The binder covered a largely hydrophobic surface, formed by helices and their connecting loops and bordered by polar and acidic side chains, on a carrier domain-containing protein from Actinomycetes. All structures and binding outcomes described here were computed rather than measured.

Target sequence: MSNDVELEIMRYLESEFEDSGIDRCADIFALGYVNSLFALELVTFVERRFDITIGTDDLDLDNFRSVEAMARLVGTIRAAAGR

Starting binder sequence: HRRRREEEEEARRRARRFRRRLLDAIDDYIRDNDLDEEERELFEEFRRAVERLPDRLLNLDEDEFLQVVDFLFGGSLPPEQLERIREFVRRFLQ

Here is the predicted structure of the unmutated complex.
Amino acid sequence: MSNDVELEIMRYLESEFEDSGIDRCADIFALGYVNSLFALELVTFVERRFDITIGTDDLDLDNFRSVEAMARLVGTIRAAAGR
Amino acid sequence: HRRRREEEEEARRRARRFRRRLLDAIDDYIRDNDLDEEERELFEEFRRAVERLPDRLLNLDEDEFLQVVDFLFGGSLPPEQLERIREFVRRFLQ
Repeated sequence: MSNDVELEIMRYLESEFEDSGIDRCADIFALGYVNSLFALELVTFVERRFDITIGTDDLDLDNFRSVEAMARLVGTIRAAAGR
Repeated sequence: HRRRREEEEEARRRARRFRRRLLDAIDDYIRDNDLDEEERELFEEFRRAVERLPDRLLNLDEDEFLQVVDFLFGGSLPPEQLERIREFVRRFLQ
């Protein structure tokens, strides 16, 4: 479950950044991959790909800082919705 | 179901009005102040982000909207530039 979510997020980021070596725990903001417009696109991608709604309480840089963090957020939201 | 739909429609209307007011305020700020190039670029980037925010992230109280601002810019801007946007937003919401 969460492994598949990480894989899909990884594929998305590798495609967007044209970089196939992004570590699942690497801080994508510190690496310089994310500006304000991409941060918004990232939220949209996660919502649409995993059929969840990310509310303001979930909009925290730590939740989007890495592939692992985003996958954990997806899992948390899905558990709360009973999916 | 009808009540939920009506509430969602009202929220969307509030968000669209909020977006228009905020974009106008940003435009007024850029026009009415003698901004250097760095500050102009900062507020133009903020303007572009506001144009692209989904309605659900615009129907918020002050603390919630500042969280959105922190999310959008906190990973890419120096703290002093982020604070300029935050100060603008606080004044706009008062």

## Mutant 1: E64Q

Judged against the starting design, E64Q was predicted to confer no change in binding. The glutamate, in binder helix 3, only grazed target T56, and glutamine did the same. The charge seemed to matter little at so light a contact, and the starting design was retained.

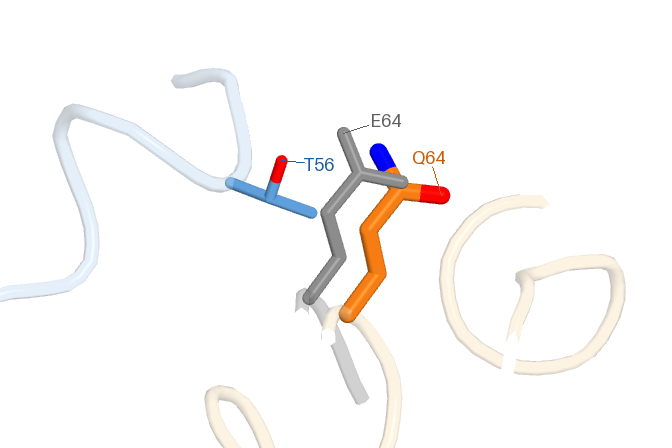
E64Q beside target T56, with the old side chain in gray, the new one in orange and target residues in blue. These views use one predicted model apiece and draw its polar contacts as dashes; the description keeps to bonds found in a majority of the models.

## Mutant 2: E45D+F71D+F73K

Put simply, E45D+F71D+F73K made the binder stick far less tightly in the prediction. Originally, binder E45 in helix 2 hydrogen-bonded to target S36, and F73 in helix 3 rested against the same serine. Binder F71 lay across target A39, V43, L59, D60, L61 and F64.

The mutant could not be placed reliably on the target. Burying an aspartate among hydrophobic groups and beside target D60 would be costly, although the three mutations could not be judged separately.

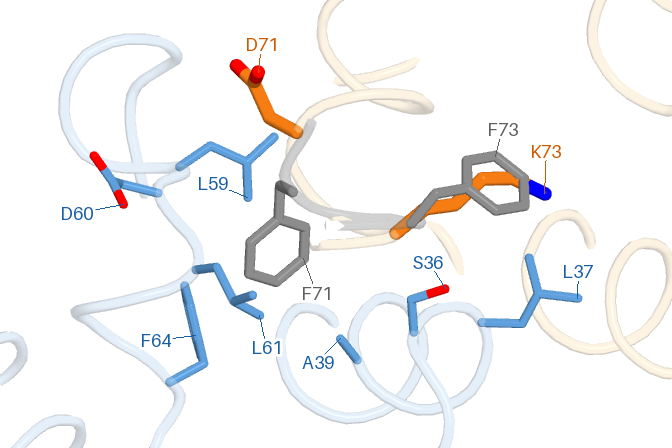
F71D and F73K with target S36, L37, A39, L59, D60, L61 and F64.

## Mutant 3: D70E+L72I+S76G

The predicted affinity conferred by D70E+L72I+S76G trailed that of the starting design. In binder helix 3, D70 had brushed target L61, and L72 had brushed target S36, A39 and L40. Binder S76, in the following loop, lightly touched target V34, N35 and S36.

The isoleucine packed against target L40, but neither E70 nor G76 held a steady contact, and binder F73 lost its packing on target S36. These losses may together have outweighed the gain.

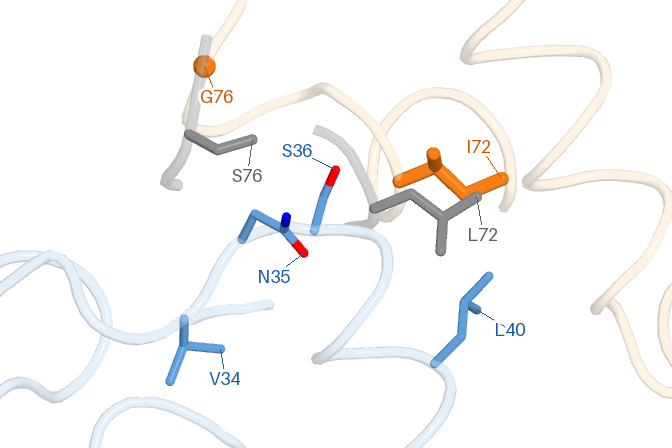
L72I and S76G with target V34, N35, S36 and L40.

## Mutant 4: Q67H

Compared with the starting design, Q67H conferred essentially no change in predicted binding. The glutamine in binder helix 3 made only glancing contact with target T56 and L59, whereas histidine hydrogen-bonded to the backbone of both. New hydrogen bonds often do little more than replace bonds to water, which may explain the lack of benefit. The mutation was not kept.

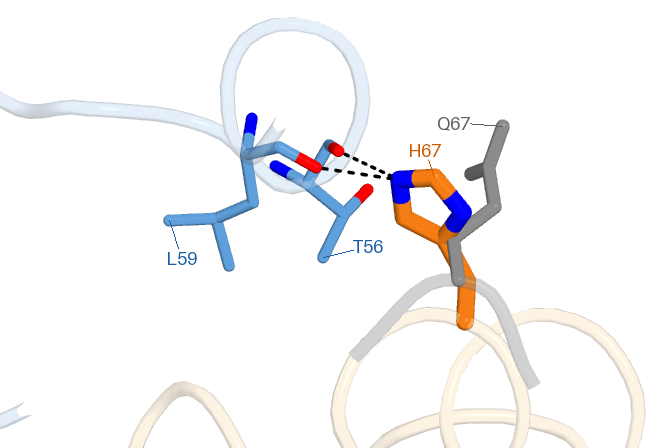
Q67H with target T56 and L59.

## Mutant 5: Q67Y

Q67Y was predicted to make the binder stick less tightly than the starting design. Unlike glutamine, tyrosine packed against target T56 and L59 and hydrogen-bonded to the L59 backbone. These contacts did not explain the decline. As with histidine, more contact from binder position 67 did not improve the design.

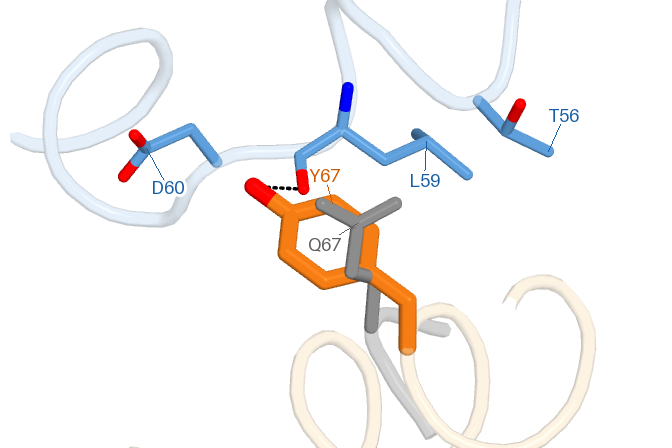
Q67Y with target T56, L59 and D60.

## Mutant 6: R48K

The computed affinity conferred by R48K roughly equalled that of the starting design. At this position in binder helix 2, both long, positive side chains just reached target L37. The hydrogen bond from binder E45 to target S36 disappeared without evident cost. Arginine was retained.

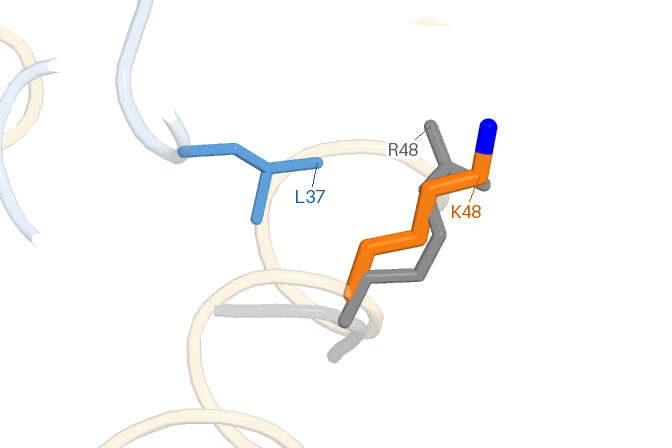
R48K beside target L37.

## Mutant 7: R56A+L60M+F73S

Judged against the starting design, R56A+L60M+F73S conferred greatly diminished binding in the prediction. Binder R56, in the loop between helices 2 and 3, had formed a salt bridge with target E47 and a hydrogen bond to the backbone of target I54. Binder L60 had packed against target T56, and F73 against target S36.

No dependable binding arrangement emerged. Alanine could supply neither of the arginine's polar interactions, a plausible contributor, but the other two mutations also altered the interface.

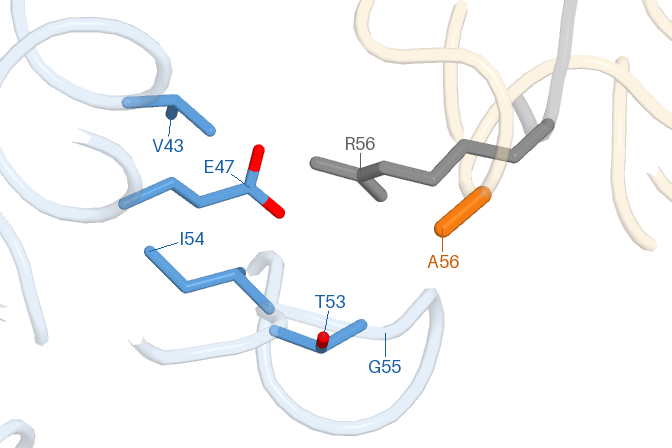
R56A with target V43, E47, T53, I54 and G55.

## Mutant 8: L23K+F71A+P78S

In simple terms, L23K+F71A+P78S was expected to make the binder stick much less tightly than the starting design. Binder L23 in helix 1 and P78 in a loop had no lasting contact with the target, whereas F71 covered the patch around target L59, L61 and F64.

The position of the mutant on the target was uncertain. Alanine would leave much of that patch uncovered, but a lysine at position 23 might also have disturbed the binder's own fold.

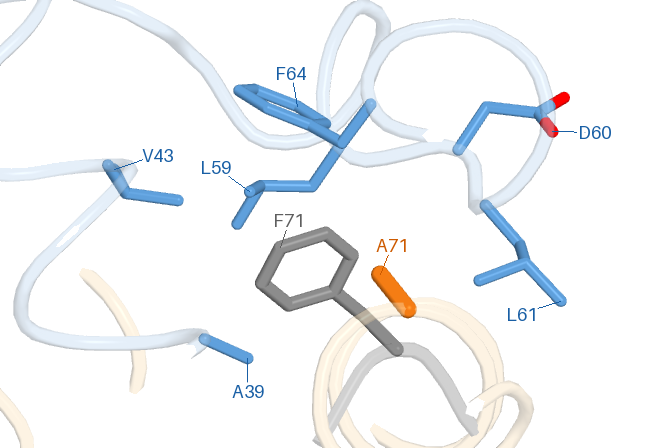
F71A with target A39, V43, L59, D60, L61 and F64.

## Mutant 9: E38D

The affinity predicted for E38D approximately matched that of the starting design. Neither acid, in binder helix 2, made steady contact with the target, so shortening the side chain presumably left the interface undisturbed. The starting design remained the best design so far.

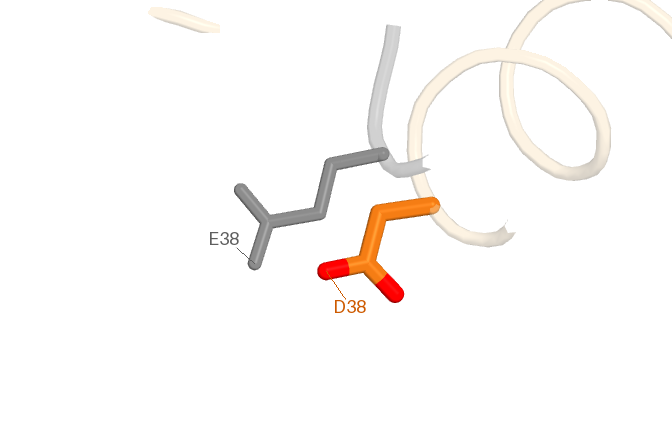
E38D, with no target residue close enough to be drawn.

## Mutant 10: R52H+R56F+L72V

Relative to the starting design, R52H+R56F+L72V was predicted to confer sharply diminished binding. Binder R52 in helix 2 had skimmed target L37, L40 and E41, and L72 had lightly touched target S36, A39 and L40. Binder R56 had paired with target E47.

The prediction did not settle on a credible complex. Phenylalanine, like alanine, offered the target's carboxylate no polar partner, though here too the effect of position 56 was not isolated.

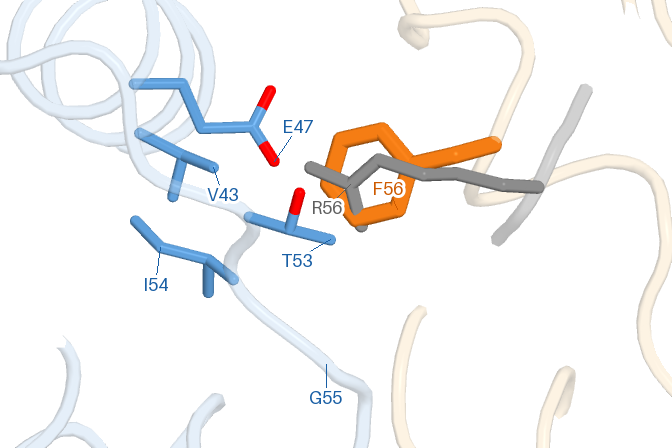
R56F with target V43, E47, T53, I54 and G55.

## Mutant 11: E45H

Put simply, E45H made the modelled binder stick less tightly than the starting design. Histidine preserved the hydrogen bond to target S36 but packed against target L37 instead of the serine. A hydrogen bond alone was therefore not enough, suggesting that the glutamate's shape or negative charge also mattered.

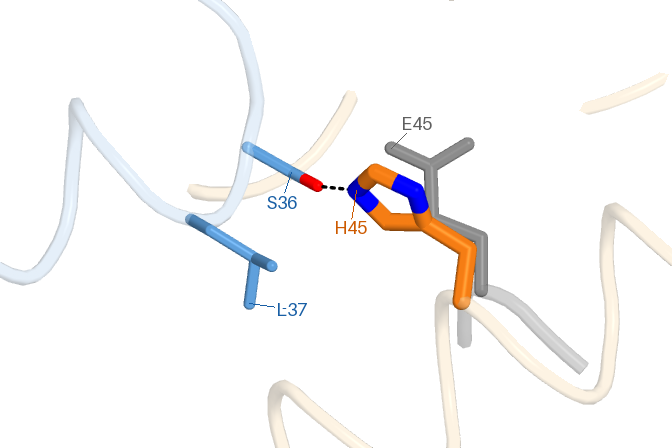
E45H with target S36 and L37.

## Mutant 12: L57Y

The predicted affinity conferred by L57Y exceeded that of the starting design. The leucine, in the binder loop between helices 2 and 3, had packed only against target L59. Tyrosine kept that contact, extended over target G55 and T56, and hydrogen-bonded to the backbone of target I54.

A broad ring with a polar tip probably suited this stretch of target, which offered both nonpolar surface and accessible backbone. The mutant became the best design so far.

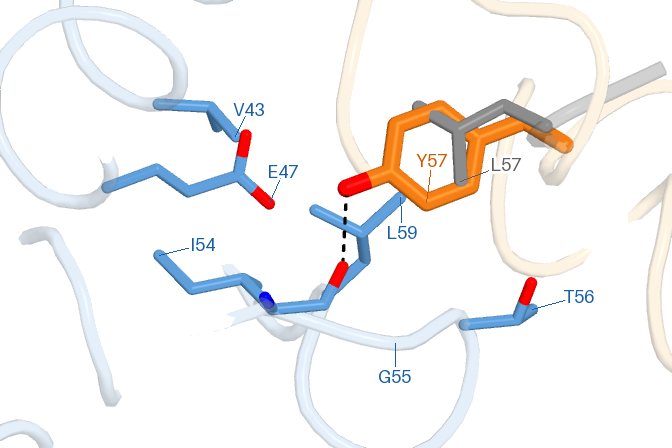
L57Y with target V43, E47, I54, G55, T56 and L59.

## Mutant 13: A49V

Judged against the L57Y design, A49V conferred improved predicted binding. The alanine in binder helix 2 had scarcely reached target S36 and L40. The larger valine packed against target S36 and L37, apparently filling spare room.

Other contacts shifted as well. Binder E45 gained a hydrogen bond to the target S36 backbone, R48 settled against target L37, and L72 against target A39. Binder Y57 lost its packing on target G55, F71 its packing on target A39, and Q67 a hydrogen bond to the target L59 backbone. A49V was carried forward with L57Y.

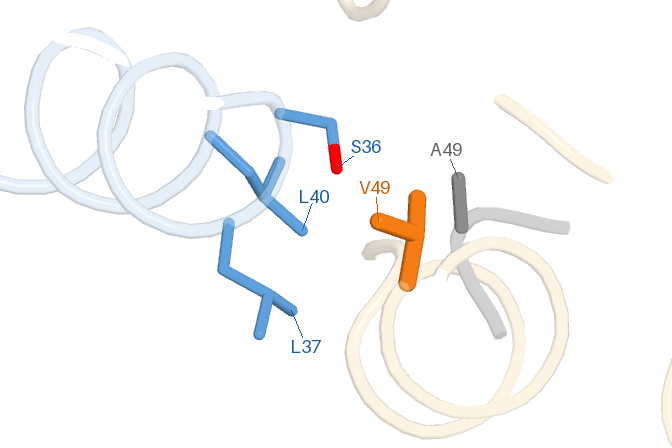
A49V with target S36, L37 and L40.

## Mutant 14: F71L

With F71L, the binder was predicted to stick about as tightly as the best design so far. Leucine still packed against target L59, L61 and F64 but gave up target V43 and D60. Elsewhere, binder E64 came to rest on target T56, and Y57 lost its hydrogen bond to the target I54 backbone.

The position thus seemed to need hydrophobic bulk rather than an aromatic ring, consistent with the poor predictions for the mutants containing aspartate or alanine there. Phenylalanine was retained.

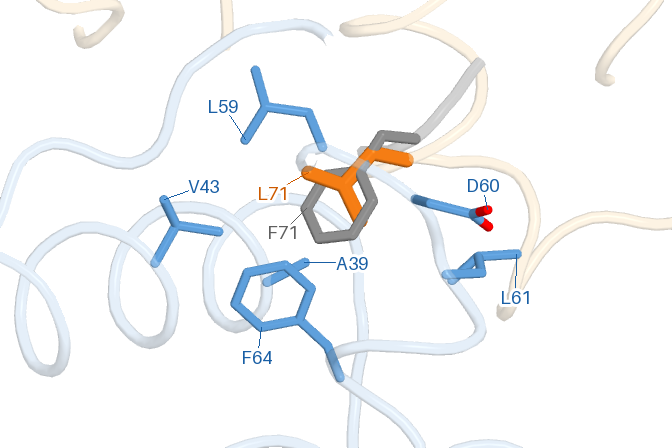
F71L with target A39, V43, L59, D60, L61 and F64.

## Mutant 15: E45R

The computed affinity conferred by E45R fell below that of the best design so far. The glutamate had packed against target S36 and hydrogen-bonded to both its side chain and its backbone. Arginine merely grazed target N35 and S36.

A carboxylate can accept hydrogen bonds from both a hydroxyl and a backbone NH, whereas arginine's side chain is a donor. Together with E45H, this suggested that glutamate fitted the site particularly well, and it was kept.

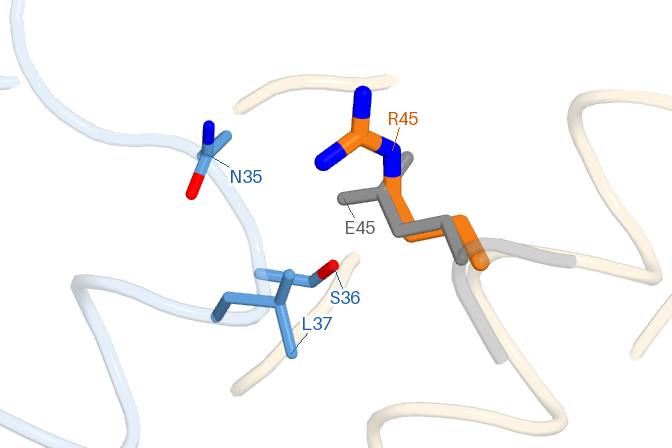
E45R with target N35, S36 and L37.

## Mutant 16: R56H+E64D+G75F

Judged against the best design so far, R56H+E64D+G75F was predicted to confer improved binding. Binder H56 replaced the salt bridge to target E47 with a hydrogen bond and kept the arginine's packing on target T53. Binder D64 hydrogen-bonded to target T56, which the glutamate had only brushed. In the loop after binder helix 3, G75 had hardly touched target F29 and L61, but phenylalanine packed against both and against target V34, N35 and A39.

Binder P54 also gained packing on target T44, and Y57 on target V43. Binder E45 lost its packing and backbone hydrogen bond at target S36, and L60 lost its packing on target T56. Covering more hydrophobic surface with F75 was a plausible source of the gain, but no mutant tested it alone. All three mutations were kept.

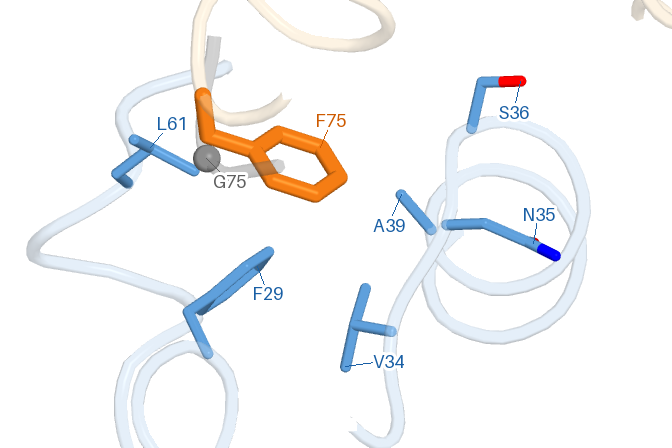
G75F with target F29, V34, N35, S36, A39 and L61.

## The final design

The best design overall carried A49V+R56H+L57Y+E64D+G75F. Its predicted binding was far better than that of the starting design, and its interface was modelled with confidence.

Final binder sequence: HRRRREEEEEARRRARRFRRRLLDAIDDYIRDNDLDEEERELFEEFRRVVERLPDHYLNLDEDDFLQVVDFLFGFSLPPEQLERIREFVRRFLQ

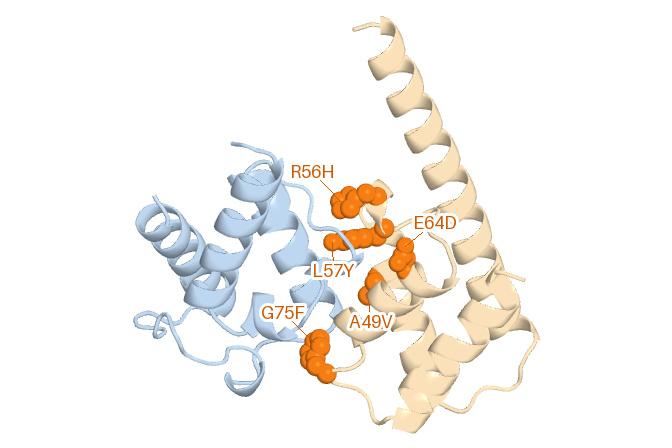
The final complex, with the target in pale blue, the binder in pale orange and side chains that differ from the start as orange spheres.

The predictions favored a broad hydrophobic contact with polar partners at its edges. Binder position 71 called for a bulky nonpolar residue, phenylalanine or leucine, over target L59, L61 and F64. Tyrosine suited binder position 57, along target I54 to L59, and valine suited position 49, against target S36 and L37. Binder L53 and L72 covered target L40, and F73 rested on target S36. Binder F75 reached target F29 and V34, although its benefit was seen only in combination.

At the edges, the predictions favored glutamate at binder position 45, facing target S36, and were consistent with a need for a hydrogen-bond donor such as arginine or histidine at position 56, facing target E47. They argued against histidine or arginine at binder position 45 and tyrosine at 67. Less certainly, because the evidence came from combined mutations, they also argued against small or charged residues at 71 and nonpolar ones at 56.